# Shaping an antibody Fv against a heavy-metal-associated domain

The starting design was an antibody Fv that sat across a helix and neighbouring loops of its target, a heavy-metal-associated domain-containing protein from Erysipelotrichaceae. All structures and binding outcomes here were computed, and none was tested experimentally.

Target: MKKILQLRGMMCSCCEVRVANCLRNVPGVSDAGADFHTNQAWIMCIPETSEADLKEAVRQAGYELISIKDPVFH

Starting Fv: VH: QVQLLESGGKLVKPGGSLRLSCAASGFTFSKYDMIWIRQAPGKGLEWISYIDYRGDSTIYADSLMGRFTISRDNAKNSLYLQMNSLRTEDTAVYYCAREQSRQAPNGILYLRVDHWGQGTLVTVSS VL: DIVMTQSPLSLPVTPGEPASISCRSSQSHPVADLNNQIEWYLQKPGQSPQLLIYLASNLFSGVPDRFSGSGSGTDFTLKISRVEAEDAGVYYCMQLWEMPYTFGGGTKVEIK

Modelled complex:
């Protein structure tokens, strides 16, 4: 399933790399990306994926997780 | 062929201003982030500025003390560095380089700075 | 700021012999994959830097396979299995993990 993470603090492409790679290391996450222009990340994950683990991964990348939401399609 | 060509380097007096240009060809310029790096004569390399592919975000080395402005014009495939209040310690060869995020086969994201210009010499001297 | 420390500063090498250049970062990240955001460059005399190795260990297109990169955490190594005359110049490592991007101080490889 896909989730959208609202972040704070990304300013450049190296921020995107840090966030995406940290999220990919979270158990249950199979793919991740980030966009500093919107300060959002996306993940592909299983339903059992821990929100606390996502928050810690974003913190380890150097940023703050604000909220998690379902993607808007079309 | 990917090409980056800097121009505008010359001798200027301390306190002066100078605008450098970097002309890009052989790739889709508007898809790449750009950086400036400088090298004082006989010294190492110093990253000094970054601009994202849209021109929405700019970041500078603290050593510049707010004196330089990076900009880009994607319609002209050109990158610029406006240098103000120049000091003798700004004497260097200035390189532009392109940066792109990429994905490895194992899914890991990384940055790559794979092409540099030939450089343009800025000399700040009385 | 992440400080990149290179050693040796100068490396005289006989043609055909191996060379090894060390690069150490002042910080690491808890996620090991992030620490591999290291590139190696060669600046030949009178030229701009050219990319040799990206993501710590990947050989850039067109670079001879006598060049290799390795390392993780804070310690990275560039090796040349058999140095050739055209390998002379200054080698730099650069971290792309966080801004400001920072370079090692350089290693001058001279052919004896």
């Amino acid at each position: 399933m896909k989730k959208i993470l609202q972040l704070r603090g990304m300013m450049c492409s190296c921020c995107e790399v840090r966030v995406a790679n940290c999220l990919r290391n979270v158990p249950g996450v199979s793919d991740a990306g980030a966009d500093f222009h919107t300060n959002q990340a996306w993940i592909m994950c299983i339903p059992e994926t821990s929100e606390a683990d996502l928050k810690e991964a974003v913190r380890q990348a150097g940023y703050e997780l604000i909220s998690i939401k379902d993607p808007v399609f079309h | 062929q990917v090409q980056l060509l800097e121009s505008g380097g010359k001798l200027v007096k301390p306190g002066g201003s100078l605008r450098l240009s970097c002309a890009a060809s052989g790739f889709t310029f508007s898809k790449y982030d750009m950086i400036w790096i400088r090298q004082a004569p006989g010294k190492g390399l110093e990253w000094i500025s970054y601009i994202d592919y849209r021109g929405d975000s700019t970041i500078y080395a603290d050593s510049l003390m707010g004196r330089f402005t990076i900009s880009r014009d994607n319609a002209k495939n050109s990158l610029y560095l406006q240098m103000n209040s120049l000091r003798t310690e700004d004497t260097a060869v200035y390189y532009c380089a392109r940066e792109q995020s990429r994905q490895a086969p194992n899914g890991i994201l990384y940055l790559r700075v794979d092409h540099w210009g030939q450089g343009t010499l800025v000399t700040v001297s009385s | 700021d992440i400080v990149m420390t290179q050693s040796p500063l100068s490396l005289p090498v006989t043609p055909g012999e191996p060379a090894s250049i060390s690069c150490r970062s002042s910080q690491s990240h808890p996620v090991a994959d992030l620490n591999n955001q290291i590139e190696w460059y060669l600046q030949k005399p009178g030229q701009s830097p050219q990319l040799l190795i990206y993501l710590a260990s990947n050989l850039f297109s067109g670079v001879p396979d006598r060049f290799s990169g390795s390392g993780s955490g804070t310690d990275f190594t560039l090796k040349i299995s058999r140095v050739e005359a055209e390998d002379a110049g200054v080698y730099y490592c650069m971290q792309l993990w966080e801004m400001p991007y920072t370079f090692g101080g350089g290693t001058k490889v001279e052919i004896k």

Antibody residues carry H: (heavy) or L: (light) and are numbered sequentially along each chain; unprefixed residues belong to the target.

CDR-H2 covered Met11, Cys12, Phe36 and His37, while H:Asp33, H:Tyr50 and H:Glu99 hydrogen-bonded to Ser13. CDR-H3 followed the helix as far as Arg24, and the light chain met Cys12, Cys14, Arg18, Asn21, Cys22 and Gln60. Each mutant was built on, and compared with, the best design so far, called the baseline.

## CDR-H2 and the contacts along the helix

The first mutant combined H:p.Asp52Val with L:p.Leu34Asp, and its predicted affinity was far lower. H:Asp52 had packed on Phe36 and hydrogen-bonded to His37, a bond valine's side chain cannot make. In CDR-L1, a charge replaced the leucine lying against Arg18 and Asn21. No reliable pose emerged to separate the effects.

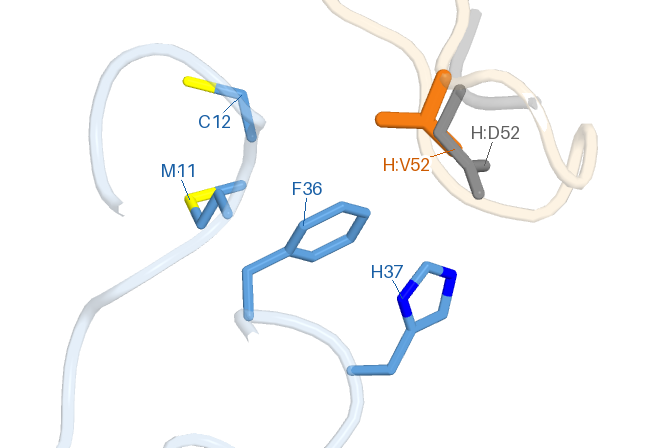
H:p.Asp52Val near Met11, Cys12, Phe36 and His37, with the old side chain gray, the new one orange and target residues blue. Each close-up shows one of several predicted models, with close polar atoms joined by dashes; the text counts only contacts that most of the models share.

H:p.Tyr50His with H:p.Tyr53Met ranked far lower. These CDR-H2 tyrosines had rested on Cys12 and His37 respectively, and H:Tyr50 had also bonded to the Ser13 backbone. The mutant's placement was uncertain, but histidine's shorter reach and methionine's lack of a ring were plausible costs.

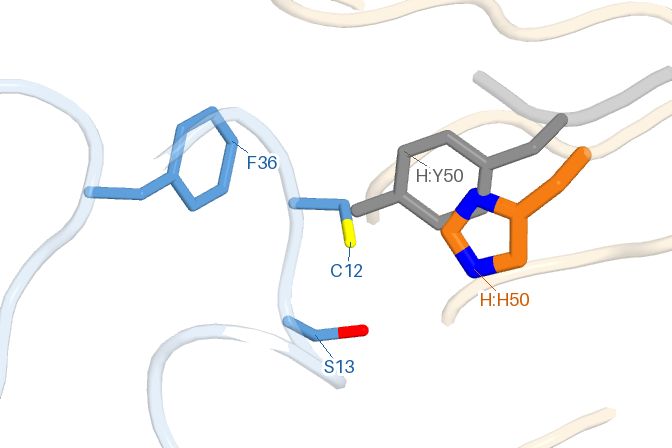
H:p.Tyr50His beside Cys12, Ser13 and Phe36.

Pairing H:p.Tyr50Phe with H:p.Leu109Ile made predicted binding much weaker, and left the pose unresolved. Phenylalanine lacked tyrosine's hydrogen-bonding hydroxyl. Isoleucine branches closer to the backbone than leucine, and may have fitted poorly where H:Leu109 had packed on Val17 and Ala20.

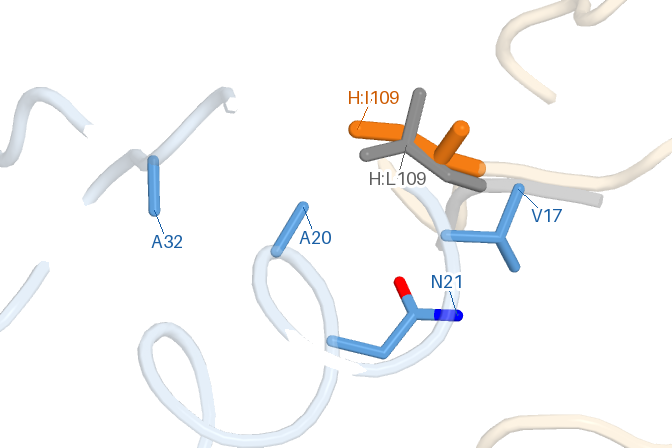
H:p.Leu109Ile with Val17, Ala20, Asn21 and Ala32.

With H:p.Leu111Thr and L:p.Leu34Trp, predicted affinity was again far lower. H:Leu111 in CDR-H3 had covered Ser13, Cys14 and Val17. Threonine offered less nonpolar surface, while tryptophan added bulk near Arg18 and Asn21. Without a dependable pose, neither explanation could be checked.

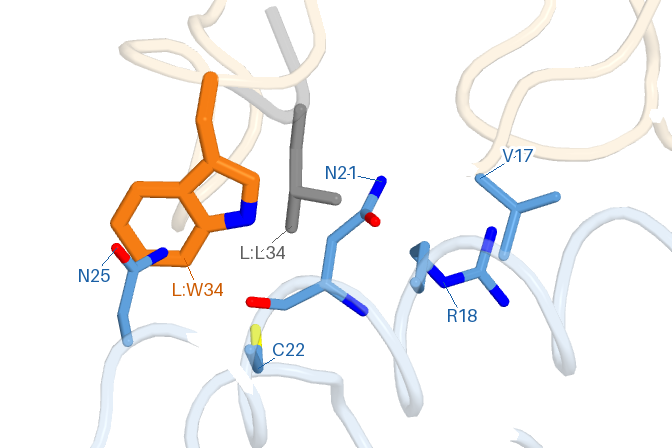
L:p.Leu34Trp, laid onto the earlier pose, near Val17, Arg18, Asn21, Cys22 and Asn25.

## The edge at His37 and the light-chain loops

The CDR-H2 mutant carrying H:p.Asp56Lys and H:p.Ser57His ranked far lower. Lysine did not maintain aspartate's contact with His37. Histidine still packed on Phe36 but lost serine's hydrogen bond to the Met11 backbone. Nearby, H:Tyr50 gained packing on Ser13, while H:Asp33 lost its bond to that residue.

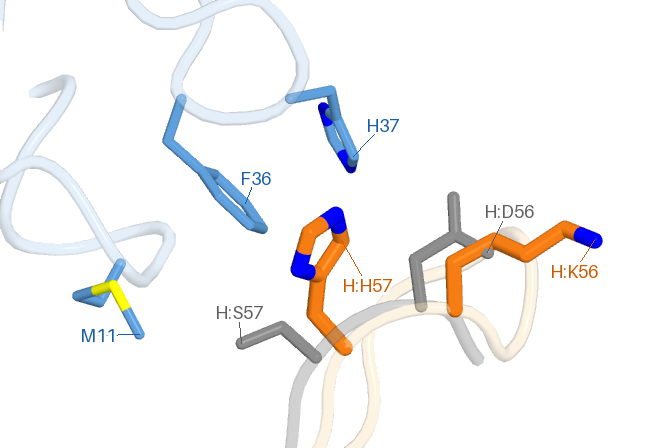
H:p.Ser57His and H:p.Asp56Lys beside Met11, Phe36 and His37.

Predicted binding was much weaker for H:p.Arg54Lys plus L:p.Met99Pro, which could not be placed reliably. Lysine preserved the charge of an arginine that had leaned on His37. Proline, however, removed the flexible CDR-L3 side chain covering Cys12 and Cys14, and may have distorted its loop.

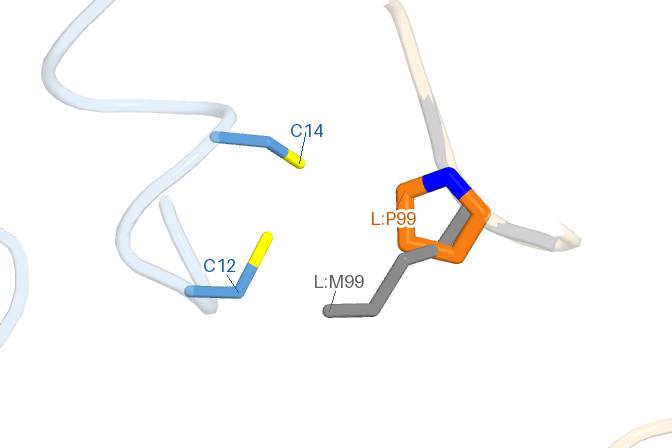
L:p.Met99Pro next to Cys12 and Cys14.

H:p.Ser57Asn and L:p.Leu34Tyr together gave far lower predicted affinity. Both enlarged contact residues, one at the Met11 backbone and Phe36, the other against the helix. Crowding was possible, though the modelled complex was too uncertain to show it.

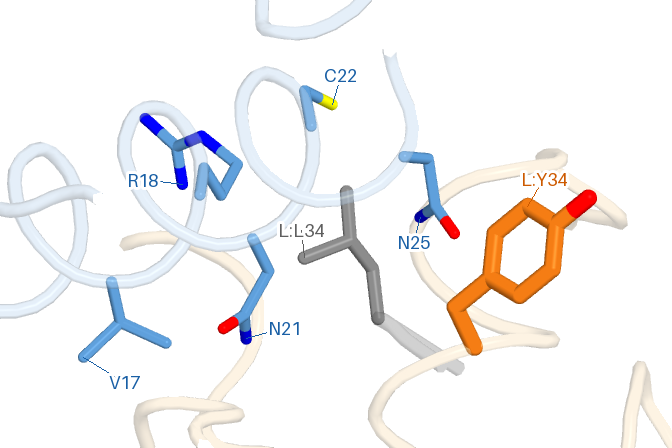
L:p.Leu34Tyr, laid onto the earlier pose, near Val17, Arg18, Asn21, Cys22 and Asn25.

Combined with L:p.Pro30Gly, H:p.Arg54Lys ranked lower. Lysine kept the His37 packing, suggesting that L:Pro99 had caused the earlier loss of pose. Glycine gave up proline's faint touch on Gln60, and L:Val31 came off Cys22, perhaps because CDR-L1 had become more flexible.

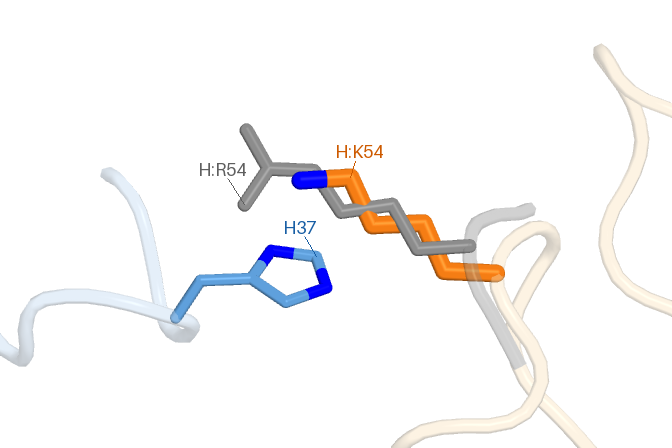
H:p.Arg54Lys beside His37.

For H:p.Ser57Pro with L:p.Asp33Tyr, predicted binding was far weaker. Proline has no hydrogen-bond donor to offer the Met11 backbone, and tyrosine put a large ring where CDR-L1 had only grazed Asn25. No trustworthy pose showed which mattered.

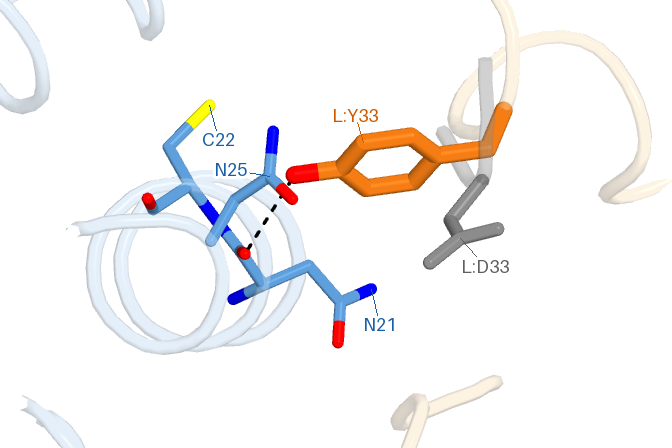
L:p.Asp33Tyr near Asn21, Cys22 and Asn25.

H:p.Tyr50His returned alongside L:p.Leu96Thr, and the mutant ranked far lower. Histidine merely brushed Ser13, losing both the backbone hydrogen bond and the Cys12 packing. In CDR-L3, threonine touched Cys14 as lightly as leucine had. A new salt bridge from L:Glu98 to Arg18 evidently did not compensate.

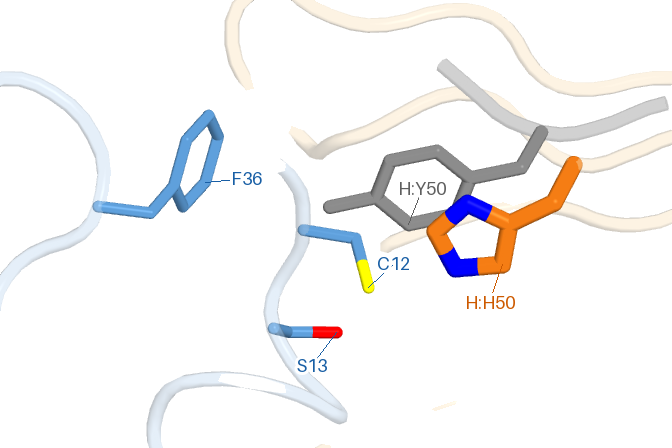
H:p.Tyr50His with Cys12, Ser13 and Phe36.

## CDR-H3, CDR-L3 and their neighbours

Predicted affinity was lower with H:p.Arg54Tyr and H:p.Ser101Thr. Tyrosine made no lasting target contact, and H:Asp56 also let go of His37, leaving that edge less covered. In CDR-H3, threonine added a light touch on Ser13 to the one serine had made on Val17.

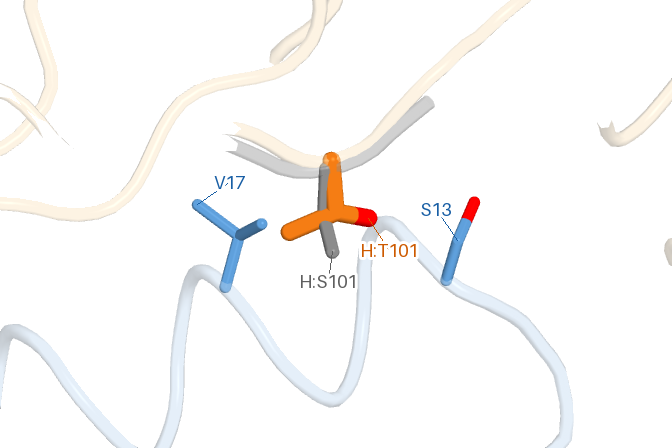
H:p.Ser101Thr near Ser13 and Val17.

The light-chain pair L:p.Leu34Pro and L:p.Met99Ala had weaker predicted binding. Proline abandoned the packing on Arg18 and Asn21, while alanine lost Cys12 and scarcely reached Cys14. Both shorter side chains probably buried too little surface.

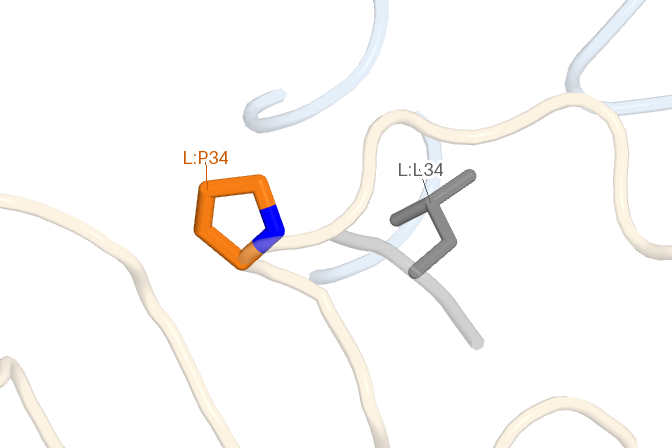
L:p.Leu34Pro, with the old binder laid onto the new pose and no target residue close enough to draw.

H:p.Ser101Thr with L:p.Trp97Tyr ranked higher. Tyrosine kept the CDR-L3 backbone hydrogen bond to Arg18 and added packing against it, as aromatic rings often do with arginine. Threonine again skimmed Ser13 and Val17. Neither substitution was tested alone, and both entered the new baseline.

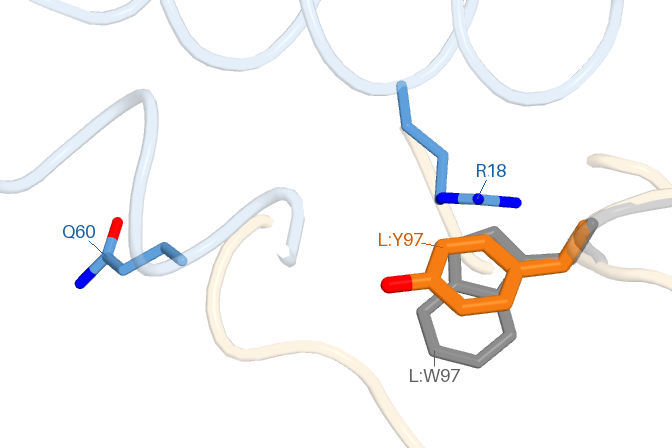
L:p.Trp97Tyr beside Arg18 and Gln60.

Adding H:p.Asp52Tyr and H:p.Leu109Gln left predicted affinity far lower, with no credible pose. A bulky ring replaced the small hydrogen-bond partner of His37, and a polar amide replaced the leucine on Val17 and Ala20. Either could have been a mismatch.

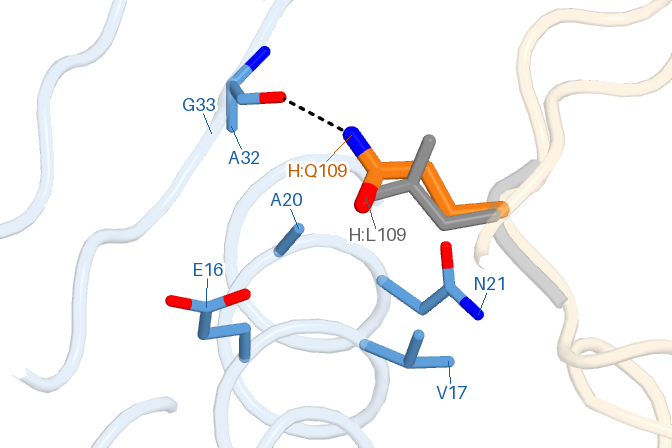
H:p.Leu109Gln among Glu16, Val17, Ala20, Asn21, Ala32 and Gly33.

The mutant with H:p.Tyr50Asp and L:p.Tyr97Lys ranked far below the baseline. Aspartate lost hold of Cys12 and Ser13. Lysine retained the backbone bond to Arg18 but not the packing, possibly because like charges repel. Hydrogen bonds from H:Glu99 to Ser13, H:Asn106 to Arg24 and L:His29 to Gln60 also disappeared.

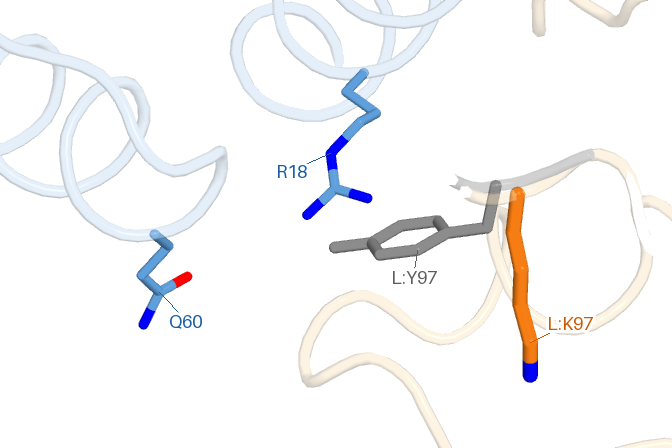
L:p.Tyr97Lys near Arg18 and Gln60.

In CDR-H3, H:p.Asn106Glu and H:p.Gly107Trp made predicted binding much weaker. The original residues had bonded to Arg24 through their backbones. Asparagine and glycine allow turns that other residues strain to adopt, so the loop may have changed shape, although the pose was too doubtful to tell.

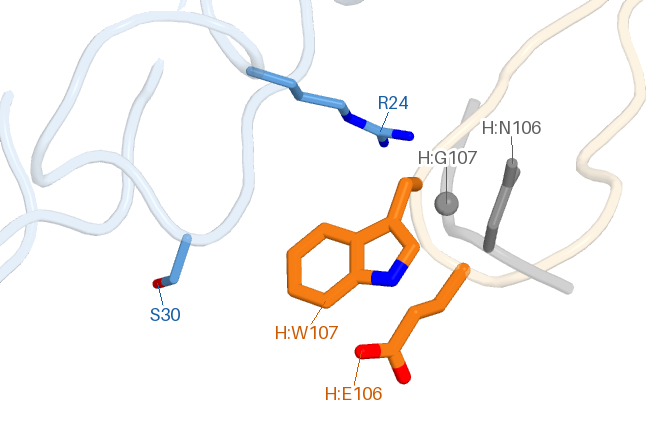
H:p.Gly107Trp and H:p.Asn106Glu near Arg24 and Ser30.

H:p.Asp33Ser with H:p.Asp56Arg ranked lower. Arginine preserved the packing on His37, but serine in CDR-H1 lost the hydrogen bond to Ser13. Its shorter, uncharged side chain was probably a poorer partner for that hydroxyl.

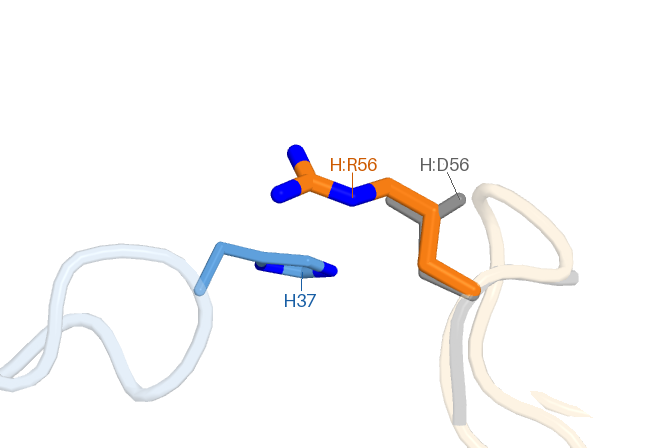
H:p.Asp56Arg beside His37.

With H:p.Gln103Arg and L:p.Tyr101Phe, predicted affinity was higher. Where glutamine in CDR-H3 had only grazed Asp31, arginine formed a salt bridge and also bonded to the Ala32 backbone, despite approaching the positive Arg24. Phenylalanine in CDR-L3 kept the Cys14 packing, while L:Val31 lost a contact with Asn25. The arginine's bonds were a plausible but unisolated cause, and both substitutions were kept.

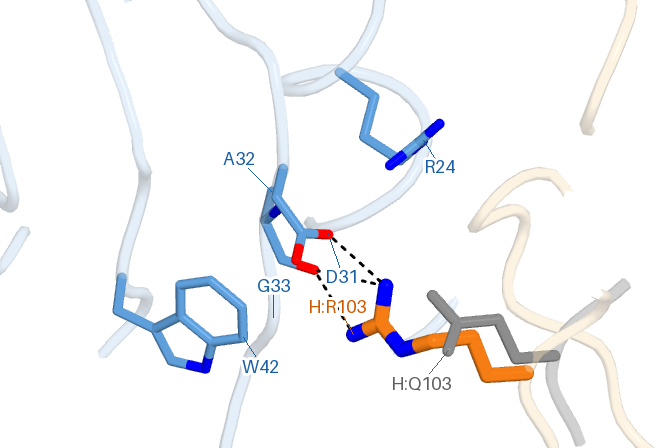
H:p.Gln103Arg with Arg24, Asp31, Ala32, Gly33 and Trp42.

## The interface as a whole

The best design carried H:p.Ser101Thr, H:p.Gln103Arg, L:p.Trp97Tyr and L:p.Tyr101Phe. It ranked far higher than the start, with a confidently predicted interface.

Final Fv: VH: QVQLLESGGKLVKPGGSLRLSCAASGFTFSKYDMIWIRQAPGKGLEWISYIDYRGDSTIYADSLMGRFTISRDNAKNSLYLQMNSLRTEDTAVYYCAREQTRRAPNGILYLRVDHWGQGTLVTVSS VL: DIVMTQSPLSLPVTPGEPASISCRSSQSHPVADLNNQIEWYLQKPGQSPQLLIYLASNLFSGVPDRFSGSGSGTDFTLKISRVEAEDAGVYYCMQLYEMPFTFGGGTKVEIK

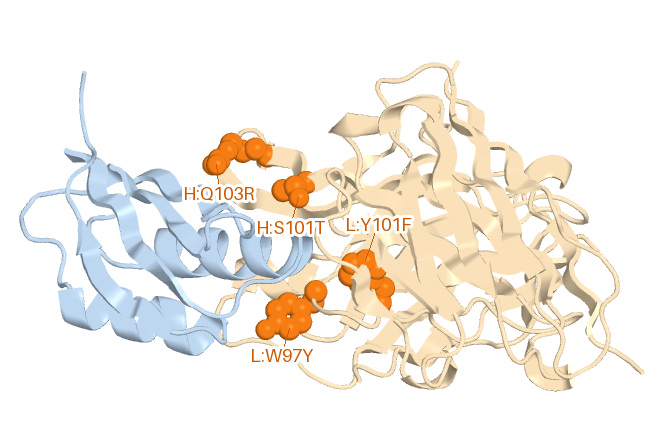
The final complex, with the target pale blue, the binder pale orange and side chains that differ from the start as orange spheres.

Because substitutions came in pairs, preferences at single positions remained inferences. The predictions favored polar partners for Ser13 at H:Asp33, H:Tyr50 and H:Glu99, and small hydrogen-bonding residues at H:Asp52 and H:Ser57 for His37 and Met11. They favored nonpolar cover on Cys12, Cys14 and the helix from H:Leu109, H:Leu111, L:Leu34, L:Met99 and L:Phe101. The gains came with tyrosine against Arg18 at L:Tyr97 and a long positive side chain reaching Asp31 at H:Arg103.

The predictions argued against replacing H:Tyr50, shortening or adding polarity to the nonpolar contacts, and enlarging H:Asp52, H:Ser57 or L:Leu34. They also disfavored introducing proline at contact sites and disturbing the CDR-H3 backbone beside Arg24.